Engineering a nanobody against CbiX

The target is the cobalamin biosynthesis protein CbiX from Gammaproteobacteria.

Target sequence: MKQLLIVAHGSRRAASNDEVRVLAEKVAQHLQLPAEQVQVAFLELALPSIETALDECFNNGIHEVSVLPYFLSSGTHVVNDVPREIAAAQEKWPDKVITMLPHIGAADTMVSLISSTYR

Starting nanobody, numbered sequentially along the chain: ELQLVESGGGLVQAGGSLTVSCAASGRISRIIEMGWSRQAPGKERELVAVINSSGRTRYADTVKGRFTISRDNAKNTLYLQMNSLKPEDTAMYYCAAVVRQPRAKTYWGQGTQVTVSG

The two are predicted to dock like this:
């Protein structure tokens, strides 16, 4: 069984963090997956932390997590911070599979998404 | 139902210390992470300290080195020890707890007021 973990920076504005949680719900519904297979974690400013989210995943029988950095560009968080969190979790869970996906802004479908707003 | 009740707030002089606490009751076995947030008048809520189930802690830069989060599992109580307090630390302090699956959900307490004078 596999889990998708959407990782955002986190915001002091609670509504911003809730938007990410609602997105995760919509993604699970779209994929026709149980809600627990699409989860959210935050680098800072909001809960749960990435470490806690991965620990809970692996403590509850999941063996593989894909981490999606919910960032538009490859700044310091994408290049350094998220990989650091993943590396620490991989050291703690050597028998689990943690895959870092390209950040959302690097997805090929972003071209078509942005182009569609031109209309 | 999980309940969080904060206490220990009050008036304290700048440079002083104060400890606030948060008693958790109800469905506490599903808590996976806890933290403290604060909200000053006219500002948005700020997460200042976090502790996970393994005891690892994280702090906002604005409080790092001055605040210490801890948890007493026997009493189901979360603490925030606040040292070297500044007027900027004046805020309502809220306890937060994240509860496990099916989807992580955050619960908040009612808050306790901390006022730093001087």
């Amino acid at each position: 069984m596999k889990q998708l973990l959407i990782v955002a920076h986190g915001s002091r504005r609670a509504a911003s963090n809730d938007e990410v949680r609602v997105l995760a719900e919509k993604v699970a519904q779209h994929l026709q997956l149980p809600a627990e297979q699409v989860q959210v974690a935050f680098l800072e400013l909001a809960l749960p932390s990435i470490e806690t989210a991965l620990d809970e995943c692996f403590n509850n029988g999941i063996h593989e997590v894909s981490v999606l950095p919910y960032f538009l560009s490859s700044g310091t968080h994408v290049v350094n911070d998220v990989p650091r969190e993943i590396a620490a979790a991989q050291e703690k869970w050597p028998d689990k599979v943690i895959t870092m996906l390209p950040h959302i802004g690097a997805a090929d479908t972003m071209v078509s998404l942005i182009s569609s707003t031109y209309r | 139902e999980l309940q969080l009740v904060e206490s220990g707030g009050g008036l304290v002089q700048a440079g002083g210390s104060l400890t606030v606490s948060c008693a958790a009751s109800g469905r506490i076995s599903r808590i996976i992470e806890m933290g403290w947030s604060r909200q000053a008048p006219g500002k948005e809520r700020e997460l200042v300290a976090v502790i996970n189930s393994s005891g690892r802690t994280r702090y906002a830069d604005t409080v790092k080195g001055r605040f210490t989060i801890s948890r007493d599992n026997a009493k189901n109580t979360l603490y925030l020890q606040m040292n070297s307090l500044k007027p900027e630390d004046t805020a309502m302090y809220y306890c937060a707890a994240v509860v496990r699956q099916p989807r992580a959900k955050t619960y908040w307490g009612q808050g306790t007021q901390v006022t730093v004078s001087g």

All structures and binding effects here are computed predictions, and none has been measured.

Versus the starting design, which is the first baseline, R103I+A104W is predicted to bind better. Both positions lie in the binder's CDR3. R103 rests against target A24 and E25 and hydrogen bonds to the backbone of A35 and V38, whereas isoleucine simply leans on A35. A104 reaches only target P48, but tryptophan spreads across L5, Q39, P48, A53, E56 and C57 and adds a backbone hydrogen bond to Q39. Covering this partly nonpolar patch plausibly outweighs the lost bonds, although the variant does not separate the two substitutions. It becomes the baseline.

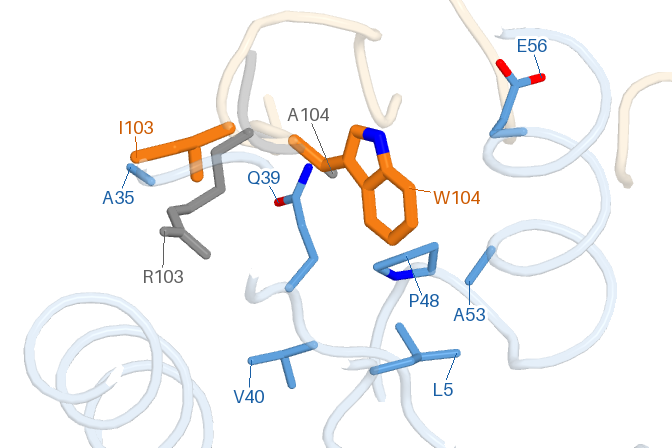
R103I+A104W near target A35, Q39, P48 and A53, with old side chains in gray, new ones in orange and target residues in blue. These views use one predicted model apiece and draw its polar contacts as dashes; only those that persist from model to model count as bonds in the text.

R100Y+W104A is a probable impairment to modelled binding. In CDR3, tyrosine trades the salt bridge from R100 to target E56 for packing against E56 and N60. Alanine at 104 only grazes target Q39 and P48, uncovering the rest of the tryptophan's patch. Either change could contribute, and neither is kept.

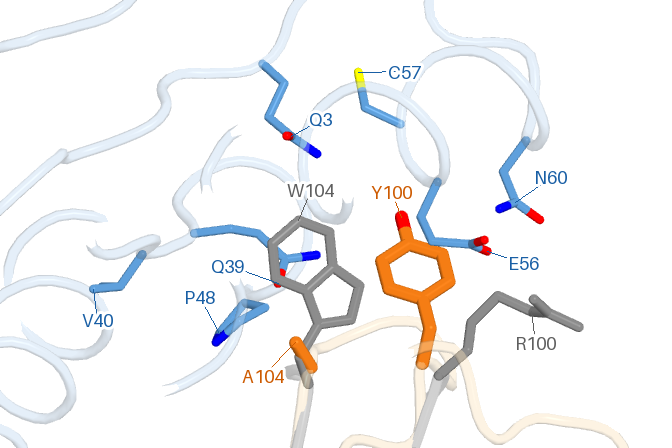
R100Y+W104A beside target Q39, P48, E56 and N60.

According to the structural model, W104S greatly decreases binding. Serine retains just a faint contact with target Q39. This single substitution isolates the value of the tryptophan, whose broad ring spans strand, loop and helix residues that a small polar side chain apparently cannot bridge. W104 stays.

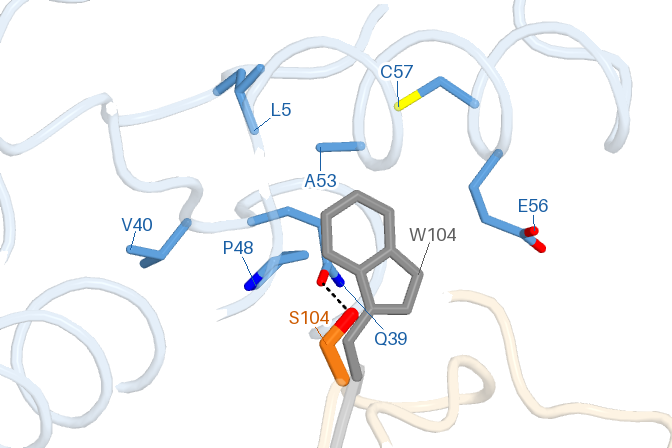
W104S among target L5, Q39, P48, A53 and C57.

Compared with the baseline, I103L+W104S is predicted to bind worse. Leucine lies against target Q39 and A53 instead of A35, while serine merely brushes R21 and Q39. The leucine thus takes up part of the tryptophan's surface, but seemingly too little to replace it, and the pair is dropped.

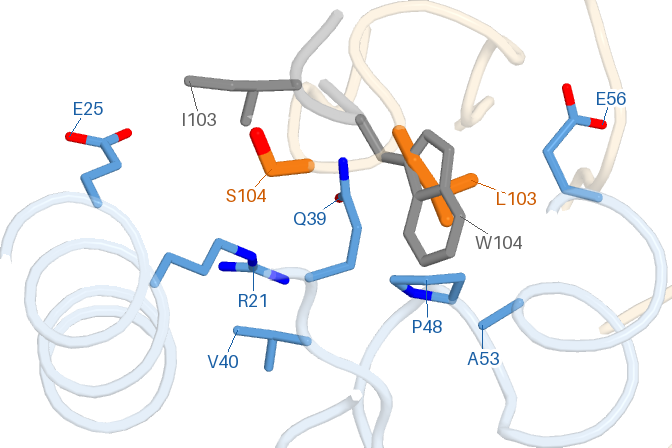
I103L+W104S with target R21, Q39, P48 and A53.

For R100N, the prediction is a probable improvement. The arginine's salt bridge to E56, on a target helix, gives way to a hydrogen bond and packing with the same glutamate. An exposed salt bridge often yields little, because water competes for both charges, so a short neutral amide may suit this spot better. N100 joins the baseline.

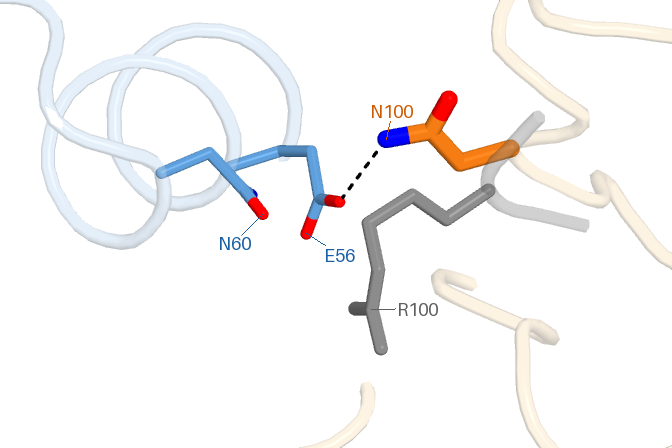
R100N next to target E56 and N60.

In the model, P102G+W104A sharply decreases binding. Both CDR3 positions keep their backbone hydrogen bonds to target Q39, and binder I103 picks up the contact with target E36 that the proline gives up. Alanine, however, packs only against target P48. The backbone bonds appear insufficient without the large ring, and glycine may also loosen the loop. The baseline stands.

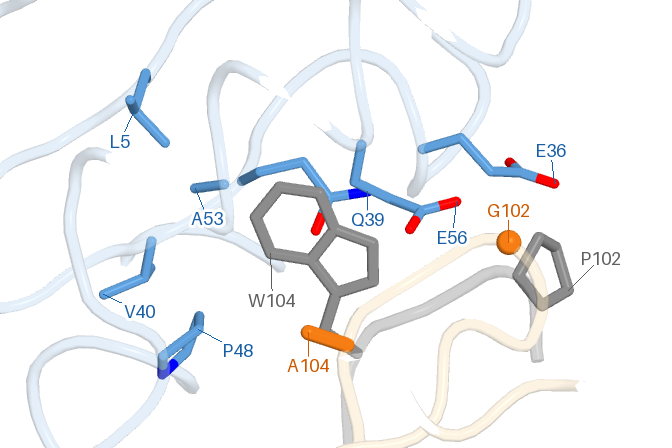
P102G+W104A near target E36, Q39 and P48.

Versus the baseline, E33T+T106A is expected to bind far worse. E33, in CDR1, lies against target L47, P48 and T52, and hydrogen bonds to the S49 backbone and to the S49 and T52 side chains. Threonine keeps the L47 and P48 contacts but makes none of these bonds, presumably because it is too short. CDR3 position 106 hardly meets the target in either form, so E33T is the likelier cause. Both are discarded.

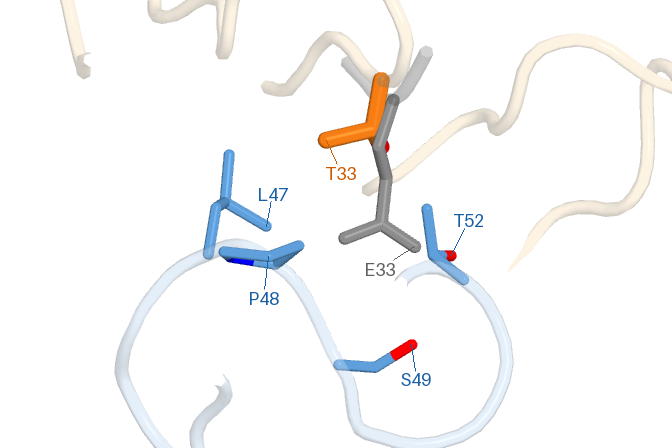
E33T beside target L47, P48, S49 and T52.

W104T+T106V is computed to be a probable impairment, and a large one. Threonine at 104 hydrogen bonds to target Q39 and touches P48, leaving most of the patch bare. Valine at 106 skims target R21 and L47 just as threonine does, which points to the missing tryptophan. The baseline is unchanged.

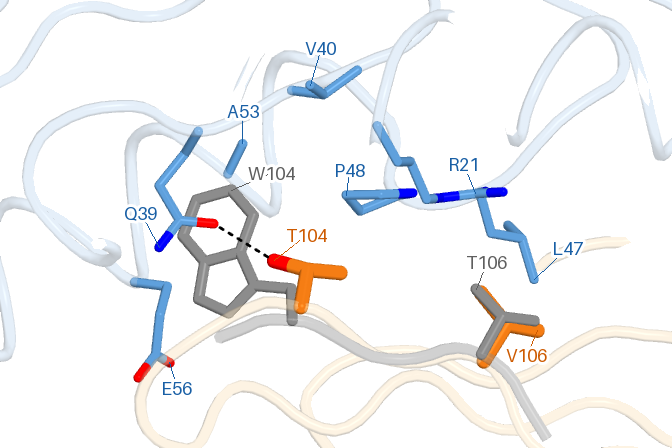
W104T+T106V with target R21, Q39, L47 and P48.

According to the model, R30T+R58K leaves binding about the same. In CDR1, position 30 loses only a marginal contact with target N60. In CDR2, R58 forms salt bridges with target E51 and E85, and lysine keeps the one to E85. Preserving the positive charge may be enough here, but with no clear gain the variant is not adopted.

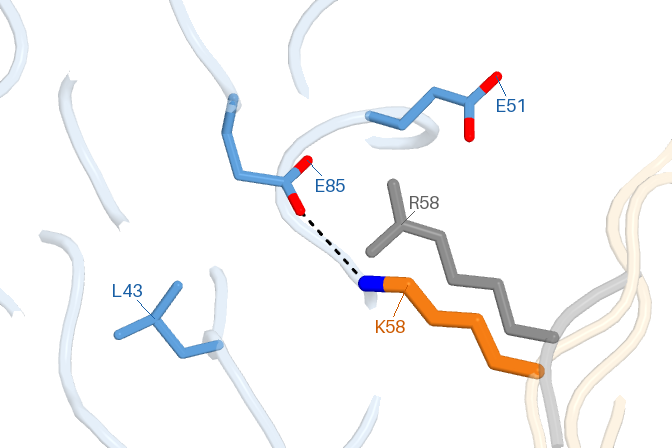
R58K near target E51 and E85.

Against the baseline that now carries N100, I103L+W104S is predicted to bind far worse. This time leucine settles on target E25, serine hydrogen bonds to target Q39, and binder T106 gains a hydrogen bond to target R21. The tryptophan's packing is gone, as are the contacts of binder L47 with target L47 and binder P102 with target E36. Scattered polar bonds seem a poor exchange for buried surface, and the pair is again dropped.

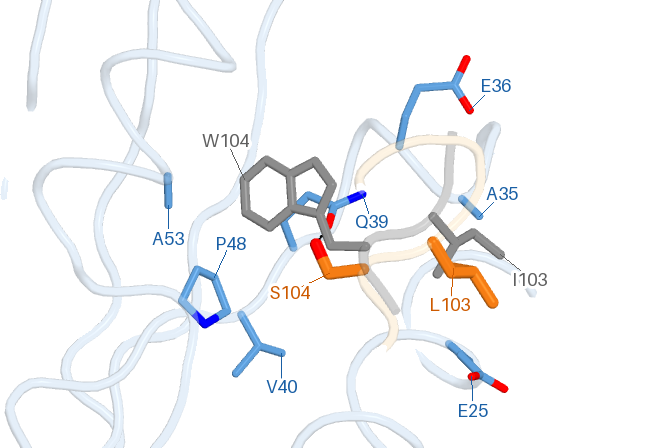
I103L+W104S among target E25, A35, E36 and Q39.

The prediction for V98A+W104T is a probable severe impairment. In CDR3, V98 touches target L47 and P48, while alanine reaches only L47. Threonine at 104 retains only target P48. Both substitutions remove nonpolar bulk around the same target loop, which likely explains the loss, and neither is carried forward.

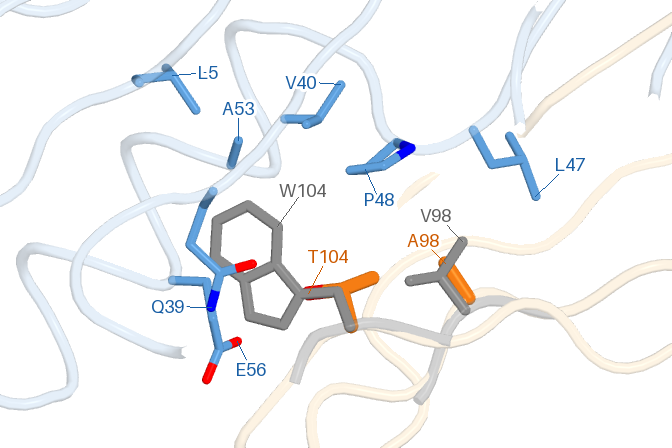
V98A+W104T around target Q39, L47, P48 and A53.

The structural model indicates that R56S+W104S greatly decreases binding. In CDR2, serine replaces the salt bridge from R56 to target E51 with a hydrogen bond. Serine at 104 makes only glancing contacts, and although binder I103 gains target E25, binder E33 loses target P48 and binder N100 loses target E56. Removing the tryptophan may therefore unsettle its neighbors too. The baseline holds.

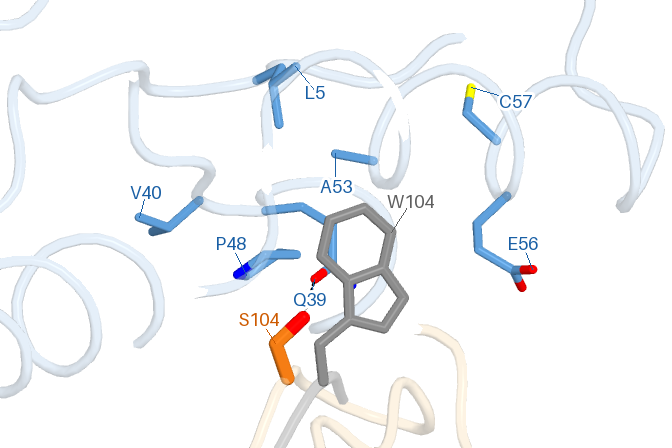
W104S with target Q39, P48, A53 and E56.

Relative to the baseline, R58Y+I103E is predicted to bind far worse. Tyrosine forfeits the salt bridges to target E51 and E85 and scarcely reaches target E44. Glutamate at 103 still rests on target A35, but binder P102 loses its backbone hydrogen bond to target Q39. Removing a positive charge and adding a negative one near target E36 could both be costly on this acidic surface. The variant is set aside.

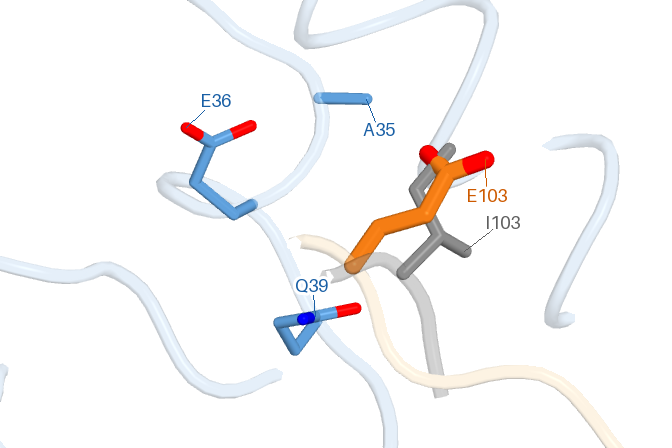
I103E beside target A35, E36 and Q39.

E33L+I103H emerges from the calculation as a probable large impairment. The nanobody cannot be placed reliably on the target, so there are no new contacts to interpret. Leucine cannot supply the glutamate's hydrogen bonds to target S49 and T52, a plausible cause, though histidine in place of the isoleucine at target A35 may contribute. Neither is kept.

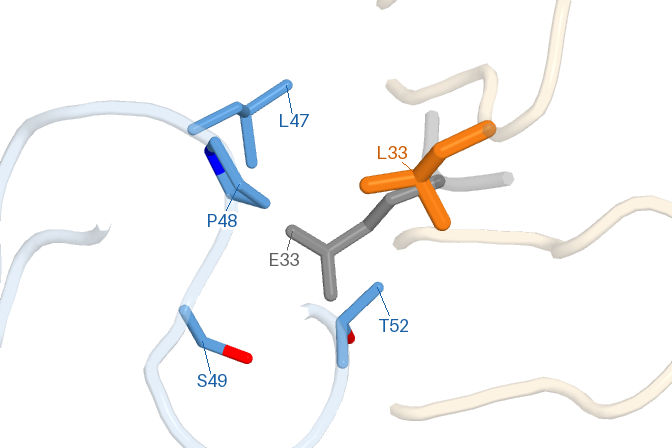
E33L with target L47, P48, S49 and T52.

According to the structural model, R56S+T106V increases binding. Serine hydrogen bonds to target E51 in place of the arginine's salt bridge, and valine keeps the light touch on target R21 and L47. These small contact changes do not clearly explain the gain or assign it to either position. Both substitutions appeared earlier in variants lacking W104, which shows how one damaging change can obscure its partner. The pair enters the baseline.

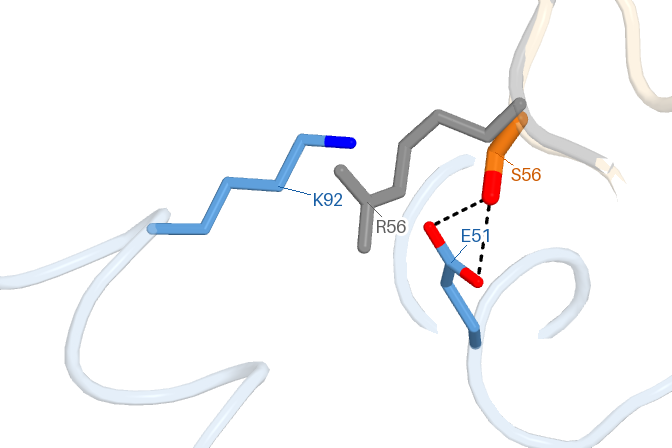
R56S near target E51 and K92.

Versus this new baseline, E33I+N100S is expected to bind far worse. No dependable bound arrangement emerges. Isoleucine has no polar group to offer target S49 and T52, and serine may reach target E56 less well than asparagine, but both explanations rest on chemistry alone. The variant is rejected.

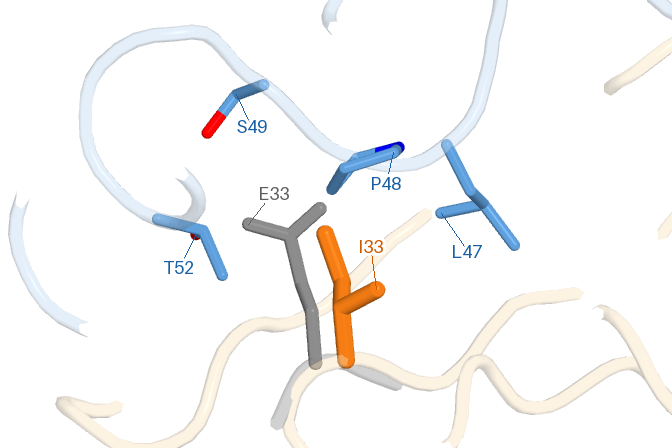
E33I near target L47, P48, S49 and T52.

E33R alone is a probable severe impairment in the prediction. Again the complex is too uncertain for its contacts to be read. Glutamate can accept hydrogen bonds from the backbone amide of target S49 and the hydroxyls of S49 and T52, whereas arginine is a longer, positively charged donor and likely fits poorly. E33 stays.

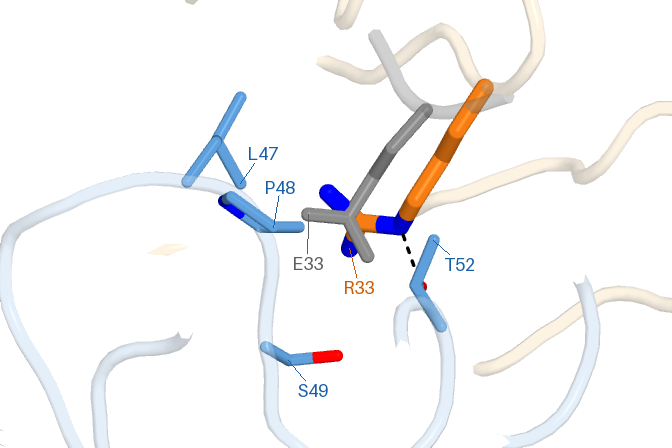
E33R beside target L47, P48, S49 and T52.

In the model, E33Q decreases binding, though less drastically than E33R. Glutamine preserves the hydrogen bonds to target S49 and T52 but loses the packing against P48. Nearby, binder N52 loses its hydrogen bond and packing with target T52, and binder S56 its bond to target E51. A similar shape seems to recover part of the interaction, while the carboxylate may strengthen it and help seat CDR2. The glutamate is retained.

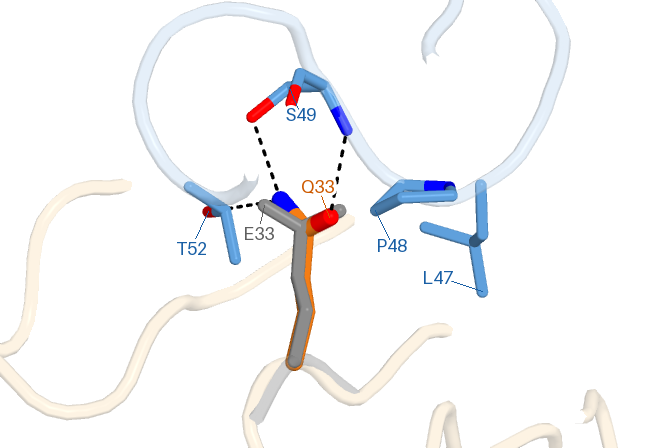
E33Q among target L47, P48, S49 and T52.

Compared with the baseline, W104V is predicted to bind far worse. Valine packs only against target P48, leaving L5, Q39, A53, E56 and C57 without the ring's cover. Nonpolar character apparently does not suffice without size, and the substitution is dropped.

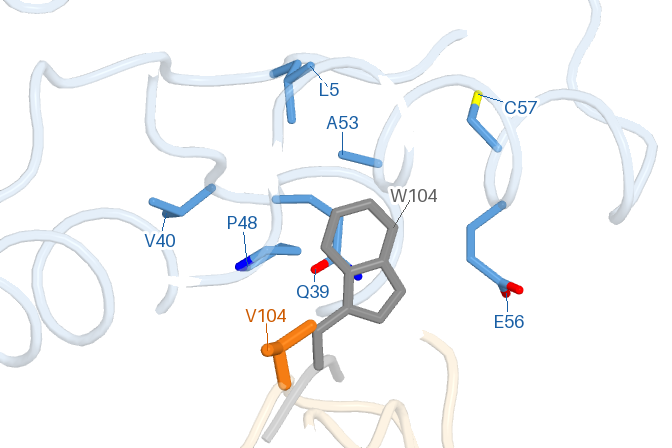
W104V with target L5, Q39, P48, A53 and C57.

The best design overall carries R56S+R100N+R103I+A104W+T106V. It is predicted to bind far better than the start, with a confidently modelled interface.

Final sequence: ELQLVESGGGLVQAGGSLTVSCAASGRISRIIEMGWSRQAPGKERELVAVINSSGSTRYADTVKGRFTISRDNAKNTLYLQMNSLKPEDTAMYYCAAVVNQPIWKVYWGQGTQVTVSG

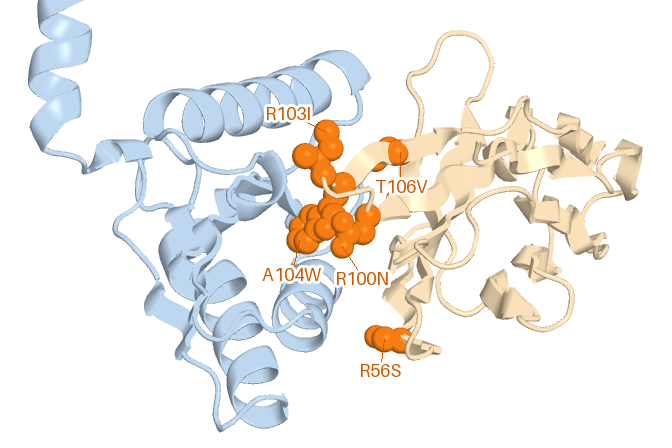
The final complex, with CbiX in pale blue, the nanobody in pale orange and the side chains that differ from the start as orange spheres.

The predictions favor a binder anchored at positions 104 and 33. Position 104 calls for a large aromatic side chain, here tryptophan, to cover the target patch around L5, Q39, P48, A53 and C57; every variant that replaces it with alanine, serine, threonine or valine fares worse. Position 33 calls for glutamate to hydrogen bond with target S49 and T52. Glutamine is only a partial substitute, and variants with a short, nonpolar or positive residue there fare far worse.

Around these anchors, the favored design keeps binder L47, V50 and V98 as nonpolar partners for the target loop around L47, P102 and I103 against target E36 and A35, and the CDR3 backbone bonded to target Q39. A positive side chain at 58 appears to suit target E85, and removing that charge while making 103 acidic is best avoided. Yet an acidic surface does not need an arginine opposite every glutamate. The predictions prefer asparagine at 100 facing target E56 and, together with valine at 106, serine at 56 facing target E51.